# Fitting an antibody to a PepSY domain-containing protein

A lysine near the end of a helix stands out in this site, surrounded by the antibody's light-chain loops. It belongs to the target, a PepSY domain-containing protein from Hyphomicrobium. Every structure and binding effect described here is computed, not measured.

Target sequence: MLNALTSGVPDAQAQAPVQVASSDEEMPAEIIAVQIRKQGYECINPKSAKRDPKASEADLPVWILTCENATYRVRLVGDMADHVEKL

Starting antibody Fv: VH: EVQLVQSGAEVKKPGESLKISCKGSGYDVTKYFIGWVRQMPGKGLEWMGMIYFNSGWTYYSEKFKVQVTISADKSISTAYLQWSSLKASDTAMYYCARLVVVLTIYFDYWGQGTLVTVSS VL: DIVMTQTPLSLSVTPGQPASISCRSSQSLLAKNGVTSLHWYLQKPGQSPQLLIYEGSKRFSGVPDRFSGSGSGTDFTLKISRVEAEDVGVYYCMQGKHLPLTFGQGTKVEIK

Predicted complex (target, then binder):
């Protein structure tokens, strides 16, 4: 007589690596810095860019860009700075 | 001595997966973007997208957004371009190149290219 | 997307003679800070592209001074004052103002 062996319940925690799409909250400060420099604003050594969800609209995100020399509030339309405010 | 060294040529069949690599050396990879550029046989250059090593943030050209995955492993200074299911139309030379993102955006150093051939 | 249009698509030049390649963009590439987001690359036969000119007119490291870039707004020119055999290949303009980054179609330069 041969036993039929069941190999146990599959572990539901194992899964393939998940592709995580980039979000606006993760945008590199360097990308925003280029856009404000094109408009004549100085950004030395961009450090961070943090989305301000309260000030942002669906297609018009607002970012707080921190540079070594200054901090800016930047609204983007597409990939271009629509409004730049030195804070 | 900035260098970008790409993985070797690939010969594949339609439906197979593929991941090609681009290893940077001679600079701090975490301060730069890597862009991927396609050149179909006898054709010009097409920008596919880019990745920032520091955060893994990606941006794709709309044409390529659902066709490839760009990724990086900053611990080994390596960026990747990946297909889950190759088509014959993916036959091309693929370049990685380092992006300068300061006052404008341009490529300063290029990898040697990876030829991908997809045929029955 | 910014469309980049090169003319001519092909150019045959006698060695020692000048060559001129035009690139036109569908939008201005000049920023308020005075920076021009137009760059030139050369792809020699069997090689990767290499940067020649960046920001409209700046020569990249190791590029001979016979190469020069000029232009304004939407119309740009790459000039080779005296073409040499090692200058053969395909020349591309590229804009770096807007994502997606876009290339011209290329200009093939040959020696006749």
């Amino acid at each position: 007589m041969l036993n039929a062996l069941t190999s146990g319940v599959p572990d539901a925690q194992a899964q393939a690596p998940v592709q995580v799409a980039s979000s606006d909250e993760e945008m590199p400060a360097e990308i925003i810095a280029v856009q404000i420099r094109k408009q004549g604003y100085e950004c030395i050594n961009p450090k961070s860019a943090k989305r301000d969800p309260k000030a942002s609209e669906a297609d018009l995100p607002v970012w707080i860009l921190t540079c070594e020399n200054a901090t800016y509030r930047v609204r983007l339309v597409g990939d271009m700075a629509d409004h730049v405010e030195k804070l | 001595e900035v260098q970008l060294v790409q993985s070797g040529a690939e010969v594949k069949k339609p439906g197979e997966s593929l991941k090609i690599s681009c290893k940077g050396s001679g600079y701090d990879v975490t301060k730069y973007f890597i862009g991927w550029v396609r050149q179909m046989p006898g054709k010009g250059l097409e920008w596919m997208g880019m990745i920032y090593f520091n955060s893994g943030w990606t941006y794709y050209s709309e044409k390529f957004k659902v066709q490839v995955t760009i990724s990086a492993d900053k611990s080994i200074s390596t960026a990747y371009l990946q297909w889950s299911s190759l088509k014959a139309s993916d036959t091309a030379m693929y370049y990685c190149a380092r992006l300068v993102v300061v006052l404008t955006i341009y490529f300063d150093y290029w990898g040697q290219g990876t030829l991908v051939t997809v045929s029955s | 997307d910014i469309v980049m249009t090169q003319t001519p698509l092909s150019l045959s030049v006698t060695p020692g003679q000048p060559a001129s390649i035009s690139c036109r963009s569908s939008q201005s590439l000049l920023a308020k800070n005075g920076v021009t987001s137009l760059h030139w690359y050369l792809q020699k036969p069997g090689q990767s592209p290499q940067l020649l000119i960046y920001e409209g007119s700046k020569r990249f490291s190791g590029v001979p001074d016979r190469f020069s870039g000029s232009g304004s707004g939407t119309d740009f020119t790459l000039k080779i004052s005296r073409v040499e055999a090692e200058d053969v290949g395909v020349y591309y303009c590229m804009q770096g103002k807007h994502l997606p980054l876009t290339f011209g179609q290329g200009t093939k330069v040959e020696i006749k």

HC and LC denote the binder's heavy and light chains, each numbered sequentially. Initially, HC covers target Pro28, Glu30, Ile31 and Val34, while LC meets the lysine, Lys38, and target Asp79. Each variant is made from the incumbent, the best design so far, and its substitutions are carried forward only where stated.

## The helix and its flanking loops

Q: What does HC V102Q / LC N33I do?

A: The pair scores below the start. HC Val102 hydrogen-bonds to target Arg37 through its backbone, while LC Asn33 packs against target Arg37 and Lys38 and bonds to their backbones. The variant cannot be placed reliably, and neither substitution can be singled out.

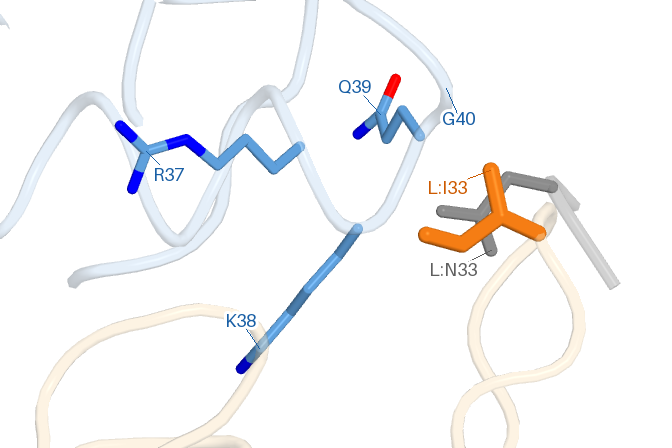
LC N33I, with the old side chain gray, the new one orange, and target Arg37 through Gly40 blue. The close-ups each come from a single predicted structure, whose polar contacts are dashed; only those that persist from model to model count as bonds in the text.

Q: How does HC W57K fare?

A: It is predicted to be severely damaging. HC Trp57, in CDR-H2, lies against target Ser22, Met27 and Pro28. Lysine yields no dependable pose, probably because a thin, charged chain cannot replace a broad ring.

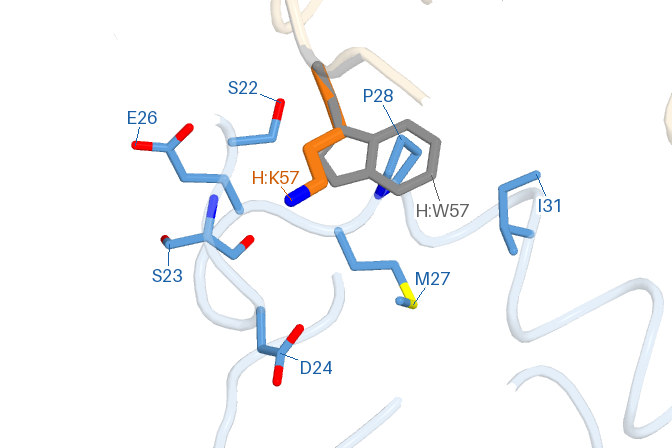
HC W57K, overlaid on the earlier pose, with target Ser22, Met27 and Pro28.

Q: What follows from HC I105Y, in CDR-H3?

A: The modelled interaction gets much stronger, and this variant becomes the incumbent. Isoleucine makes no lasting target contact. Tyrosine packs against target Ile31 and Val34 and hydrogen-bonds to Gln35 and Asp79, suggesting that a hydroxyl-tipped ring suits this nonpolar patch with its polar rim. The LC Lys97 backbone also gains a bond to target Gln35, and LC Leu99 settles against Asp79.

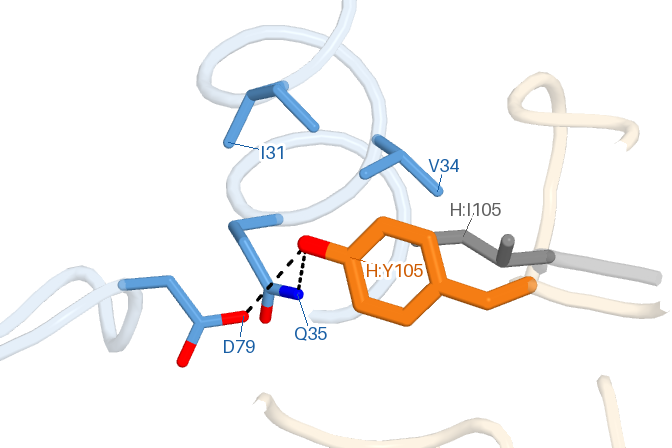
HC I105Y with target Ile31, Val34, Gln35 and Asp79.

Q: What about LC L99K, in CDR-L3?

A: The calculation disfavors it. Lysine keeps leucine's backbone bond and packing with target Asp79 and adds a salt bridge. However, the pose shifts, breaking hydrogen bonds from HC Tyr105 to target Gln35 and from LC Gly96 to target Lys38. These losses may outweigh the new charge pair.

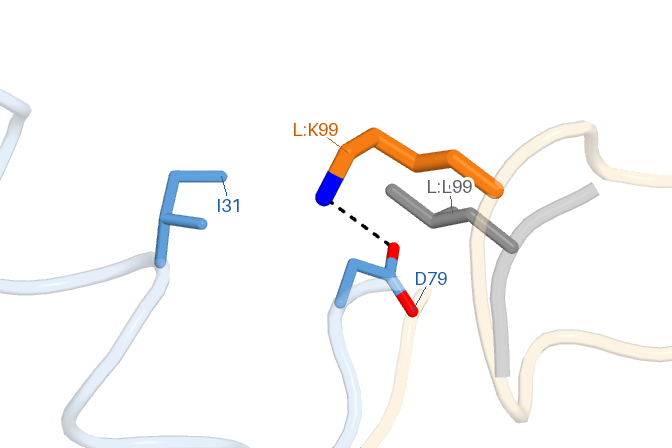
LC L99K with target Ile31 and Asp79.

Q: How does HC S55D / LC L99S compare?

A: It scores far below the incumbent. HC position 55 only grazes target Pro28 with either residue, while LC Ser99 exchanges packing against target Asp79 for another hydrogen bond. The binder shifts, separating HC Val101 from target Glu30 and breaking the bond from LC His98 to Asp79. Either substitution could be responsible.

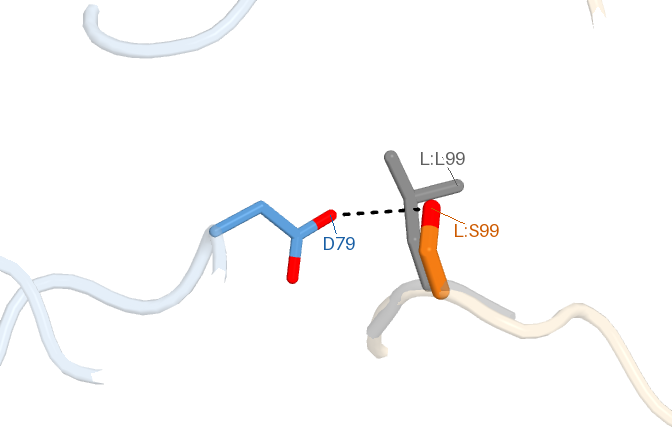
LC L99S with target Asp79, the old binder overlaid on the new pose.

## The heavy-chain side and the helix end

Q: What happens with HC T104Y?

A: The modelled interaction gets much weaker. The CDR-H3 threonine just brushes target Val34 and Lys38, and tyrosine leaves the pose uncertain. There may be too little room for a ring.

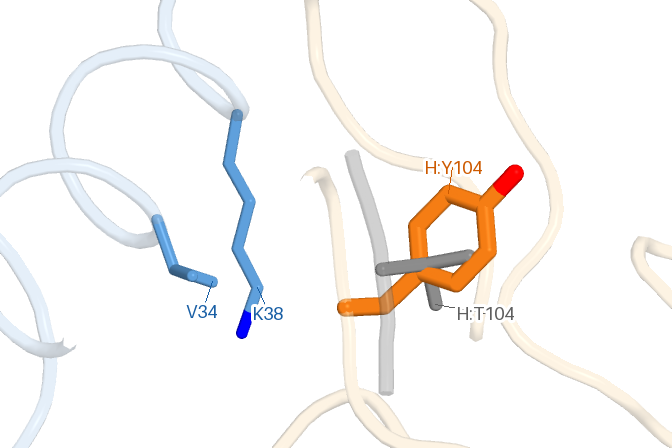
HC T104Y with target Val34 and Lys38.

Q: And with HC T58S?

A: It is predicted to be tolerated, without gain. Threonine's hydrogen bonds to target Ser22 disappear, as does the bond from LC His98 to target Asp79. These contacts apparently contribute little.

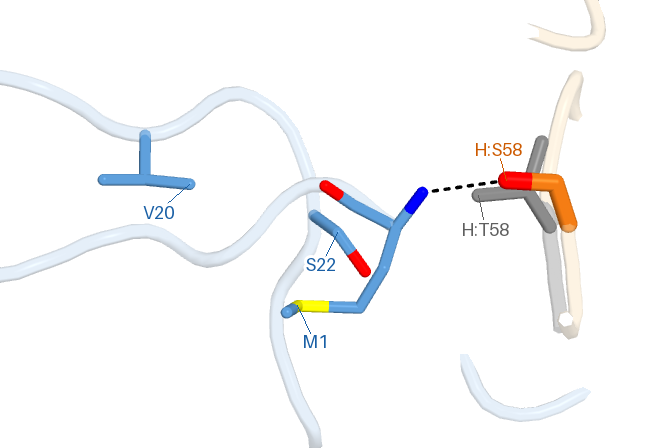
HC T58S with target Val20 and Ser22.

Q: What is the effect of HC S55E?

A: It is strongly disfavored by the calculation. Serine scarcely reaches target Pro28, and glutamate gives no reliable complex. Repulsion from nearby target Glu26 is plausible and would also fit the variant carrying HC S55D.

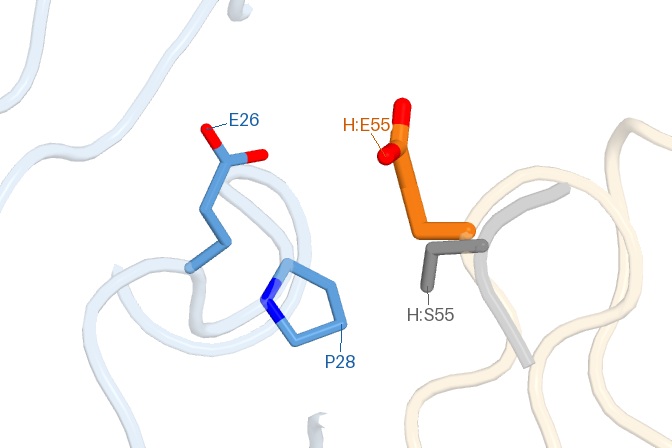
HC S55E, overlaid on the earlier pose, with target Glu26 and Pro28.

Q: Where does HC W57Y land?

A: It scores below the incumbent. Tyrosine still meets target Ser22, Met27 and Pro28, so no lost partner explains the drop. Its smaller ring may cover them less fully.

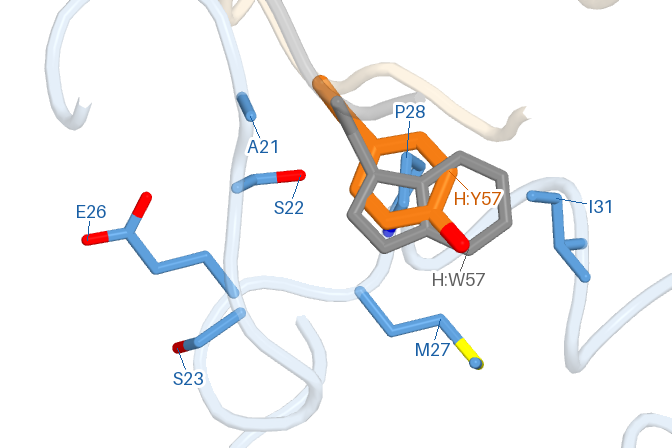
HC W57Y with target Ser22, Met27 and Pro28.

Q: What does LC N33Q do in CDR-L1?

A: It is predicted to be highly damaging. Asparagine bonds to the target backbone at Arg37 and Lys38, whereas the glutamine variant has no trustworthy pose. One extra methylene may push the amide out of position at the helix end.

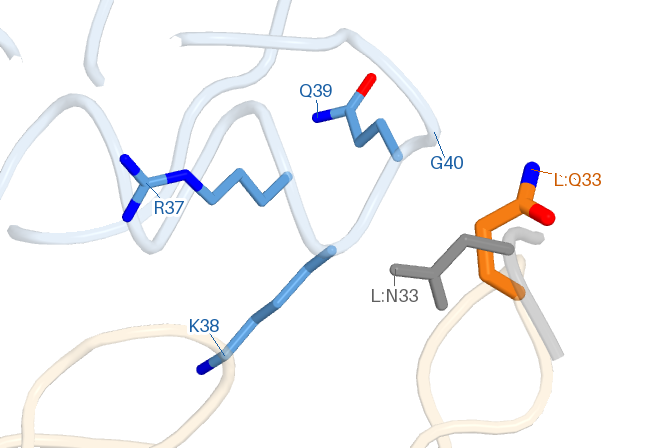
LC N33Q with target Arg37 through Gly40.

Q: How about HC W57R?

A: The modelled interaction weakens sharply. Tryptophan's packing against target Ser22, Met27 and Pro28 gives way to an uncertain pose. Together with lysine and tyrosine, arginine suggests that aromatic area matters here.

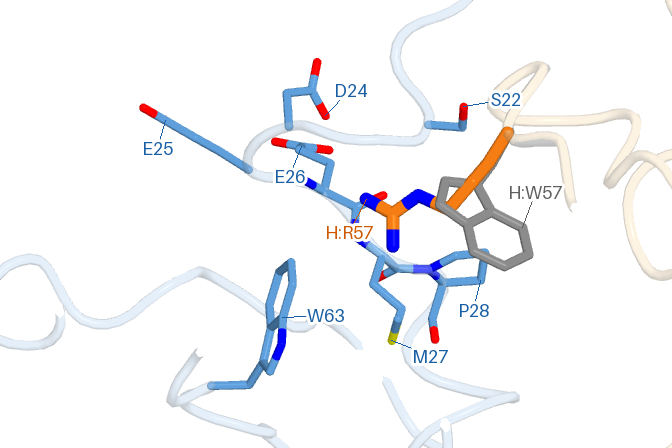
HC W57R, overlaid on the earlier pose, with target Ser22, Met27 and Pro28.

Q: What comes of HC G56H?

A: It scores about level with the incumbent. The pose shifts, but neither residue steadily touches the target, which probably explains the indifference.

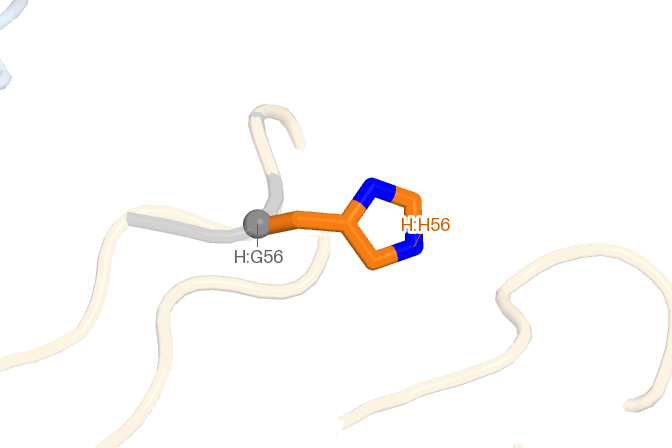
HC G56H, the old binder overlaid on the new pose, with no target residue near enough to draw.

## The light-chain loops and their heavy-chain neighbors

Q: How does HC T58I / LC L99F fare?

A: The pair is predicted to be neutral. HC Ile58 trades hydrogen bonds to target Ser22 for packing against Val20, and LC Phe99 preserves leucine's contacts with target Asp79. A shift costs the LC Gly96 and Lys97 backbones their bonds to target Lys38 and Gln35, respectively. Gains and losses may cancel.

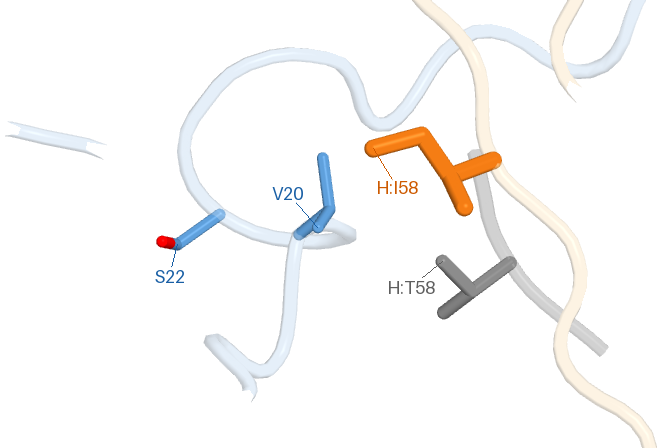
HC T58I with target Val20 and Ser22.

Q: What is the effect of LC H98N?

A: The calculation favors it, making this variant the incumbent. Histidine bonds to target Asp79 and rests against Met80. Asparagine gives up Met80, packs against Asp79 and hydrogen-bonds to both Gln35 and Asp79. Its compact amide seems suited to bridging this polar pair.

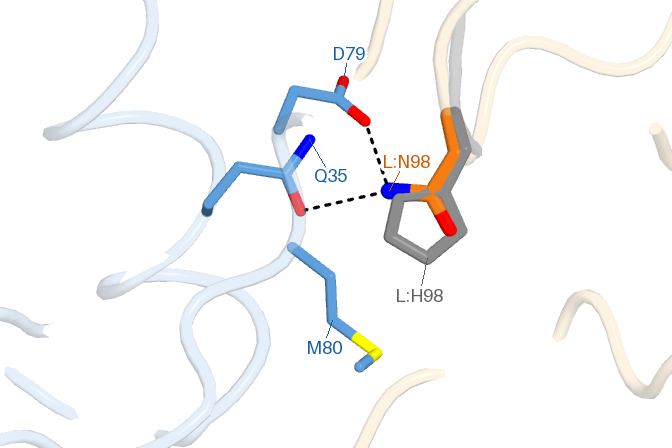
LC H98N with target Gln35, Asp79 and Met80, the old binder overlaid on the new pose.

Q: What about HC Y52K / LC N33D?

A: The modelled interaction is essentially unchanged in strength. HC Lys52 keeps target Pro28 as a partner and replaces tyrosine's packing and hydrogen bond at Glu30 with a salt bridge. LC Asp33 retains only packing against target Arg37. In the shifted pose, target Lys38 loses bonds to the CDR-L3 backbone but gains one to LC Ser37, so compensation is plausible.

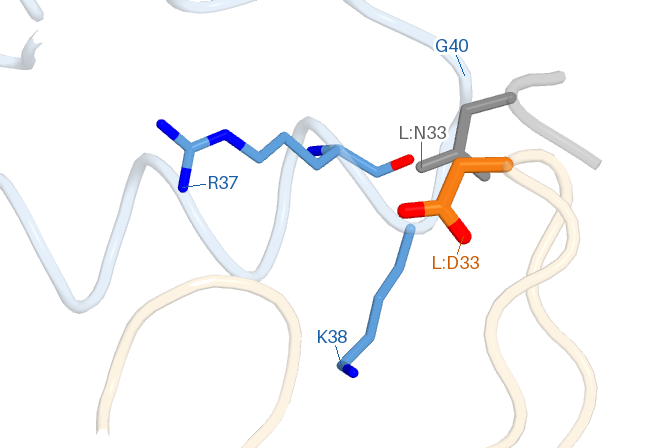
LC N33D with target Arg37, Lys38 and Gly40.

Q: What happens with HC Y105I?

A: It scores far below the incumbent. The reversal removes the ring lying on target Ile31 and Val34 and the hydroxyl reaching Gln35 and Asp79. No reliable pose remains, supporting tyrosine's role as an anchor.

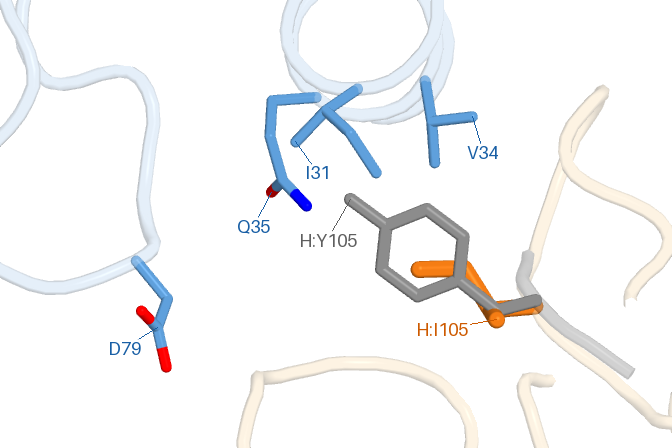
HC Y105I with target Ile31, Val34, Gln35 and Asp79.

Q: How does HC M50V / LC S37N compare?

A: The pair is predicted to be advantageous and joins the incumbent. LC Ser37 hardly reaches target Lys38, whereas the longer asparagine packs against it and forms a hydrogen bond. HC Val50 loses methionine's glancing contact with target Ile31, while HC Trp57 gains packing there and HC Phe33 reaches target Glu30. Either substitution, or both, could supply the benefit.

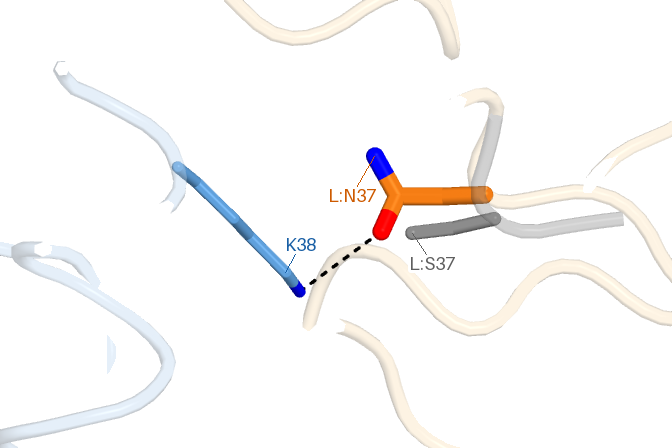
LC S37N with target Lys38.

Q: What follows from HC V102E / LC N37D?

A: The calculation has no clear preference, so the incumbent stays. HC Glu102 keeps the backbone bond to target Arg37, which needs no particular side chain. LC Asp37 swaps asparagine's contacts with target Lys38 for a salt bridge. As the pose shifts, Lys38 gains a bond to the HC Leu103 backbone and loses one to LC Lys97, apparently an even exchange.

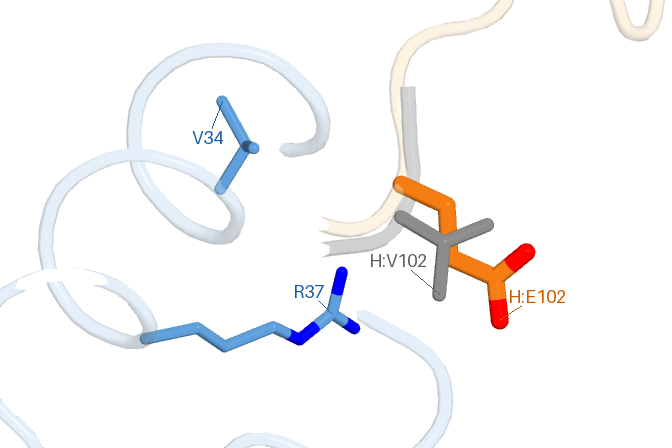
HC V102E with target Val34 and Arg37.

## The whole interface

The best design carries HC M50V/I105Y and LC S37N/H98N. It scores far above the start, and its interface is predicted with confidence.

Final sequence: VH: EVQLVQSGAEVKKPGESLKISCKGSGYDVTKYFIGWVRQMPGKGLEWMGVIYFNSGWTYYSEKFKVQVTISADKSISTAYLQWSSLKASDTAMYYCARLVVVLTYYFDYWGQGTLVTVSS VL: DIVMTQTPLSLSVTPGQPASISCRSSQSLLAKNGVTNLHWYLQKPGQSPQLLIYEGSKRFSGVPDRFSGSGSGTDFTLKISRVEAEDVGVYYCMQGKNLPLTFGQGTKVEIK

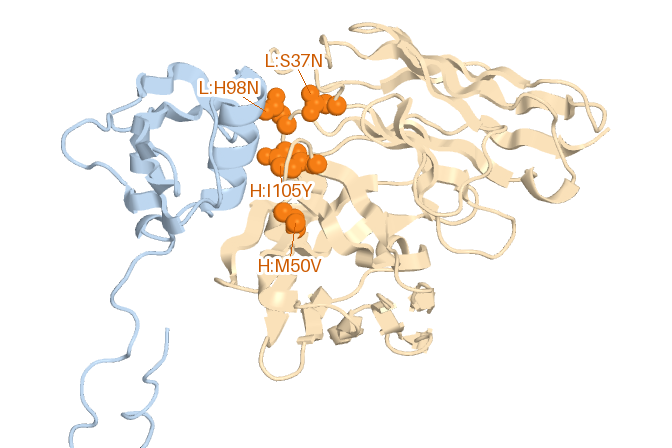
The final complex, with the target pale blue, the binder pale orange and side chains that differ from the start as orange spheres.

The predictions favor two aromatic anchors: tryptophan at HC 57 over target Met27, Pro28 and Ile31, and tyrosine at HC 105 linking the helix face to Asp79. HC Phe33 and Tyr52 add packing around target Pro28 and Glu30.

On the light chain, they favor compact amides: Asn98 between target Gln35 and Asp79, Asn33 at the helix end and, in company with HC Val50, Asn37 against target Lys38. A nonpolar residue appears to suit LC 99.

They disfavor basic residues at HC 57, acidic ones at HC 55, a bulky ring at HC 104 and a longer amide at LC 33. No variant that adds a salt bridge scores above its incumbent, so close fit and well-placed hydrogen bonds seem to matter more here than extra charge.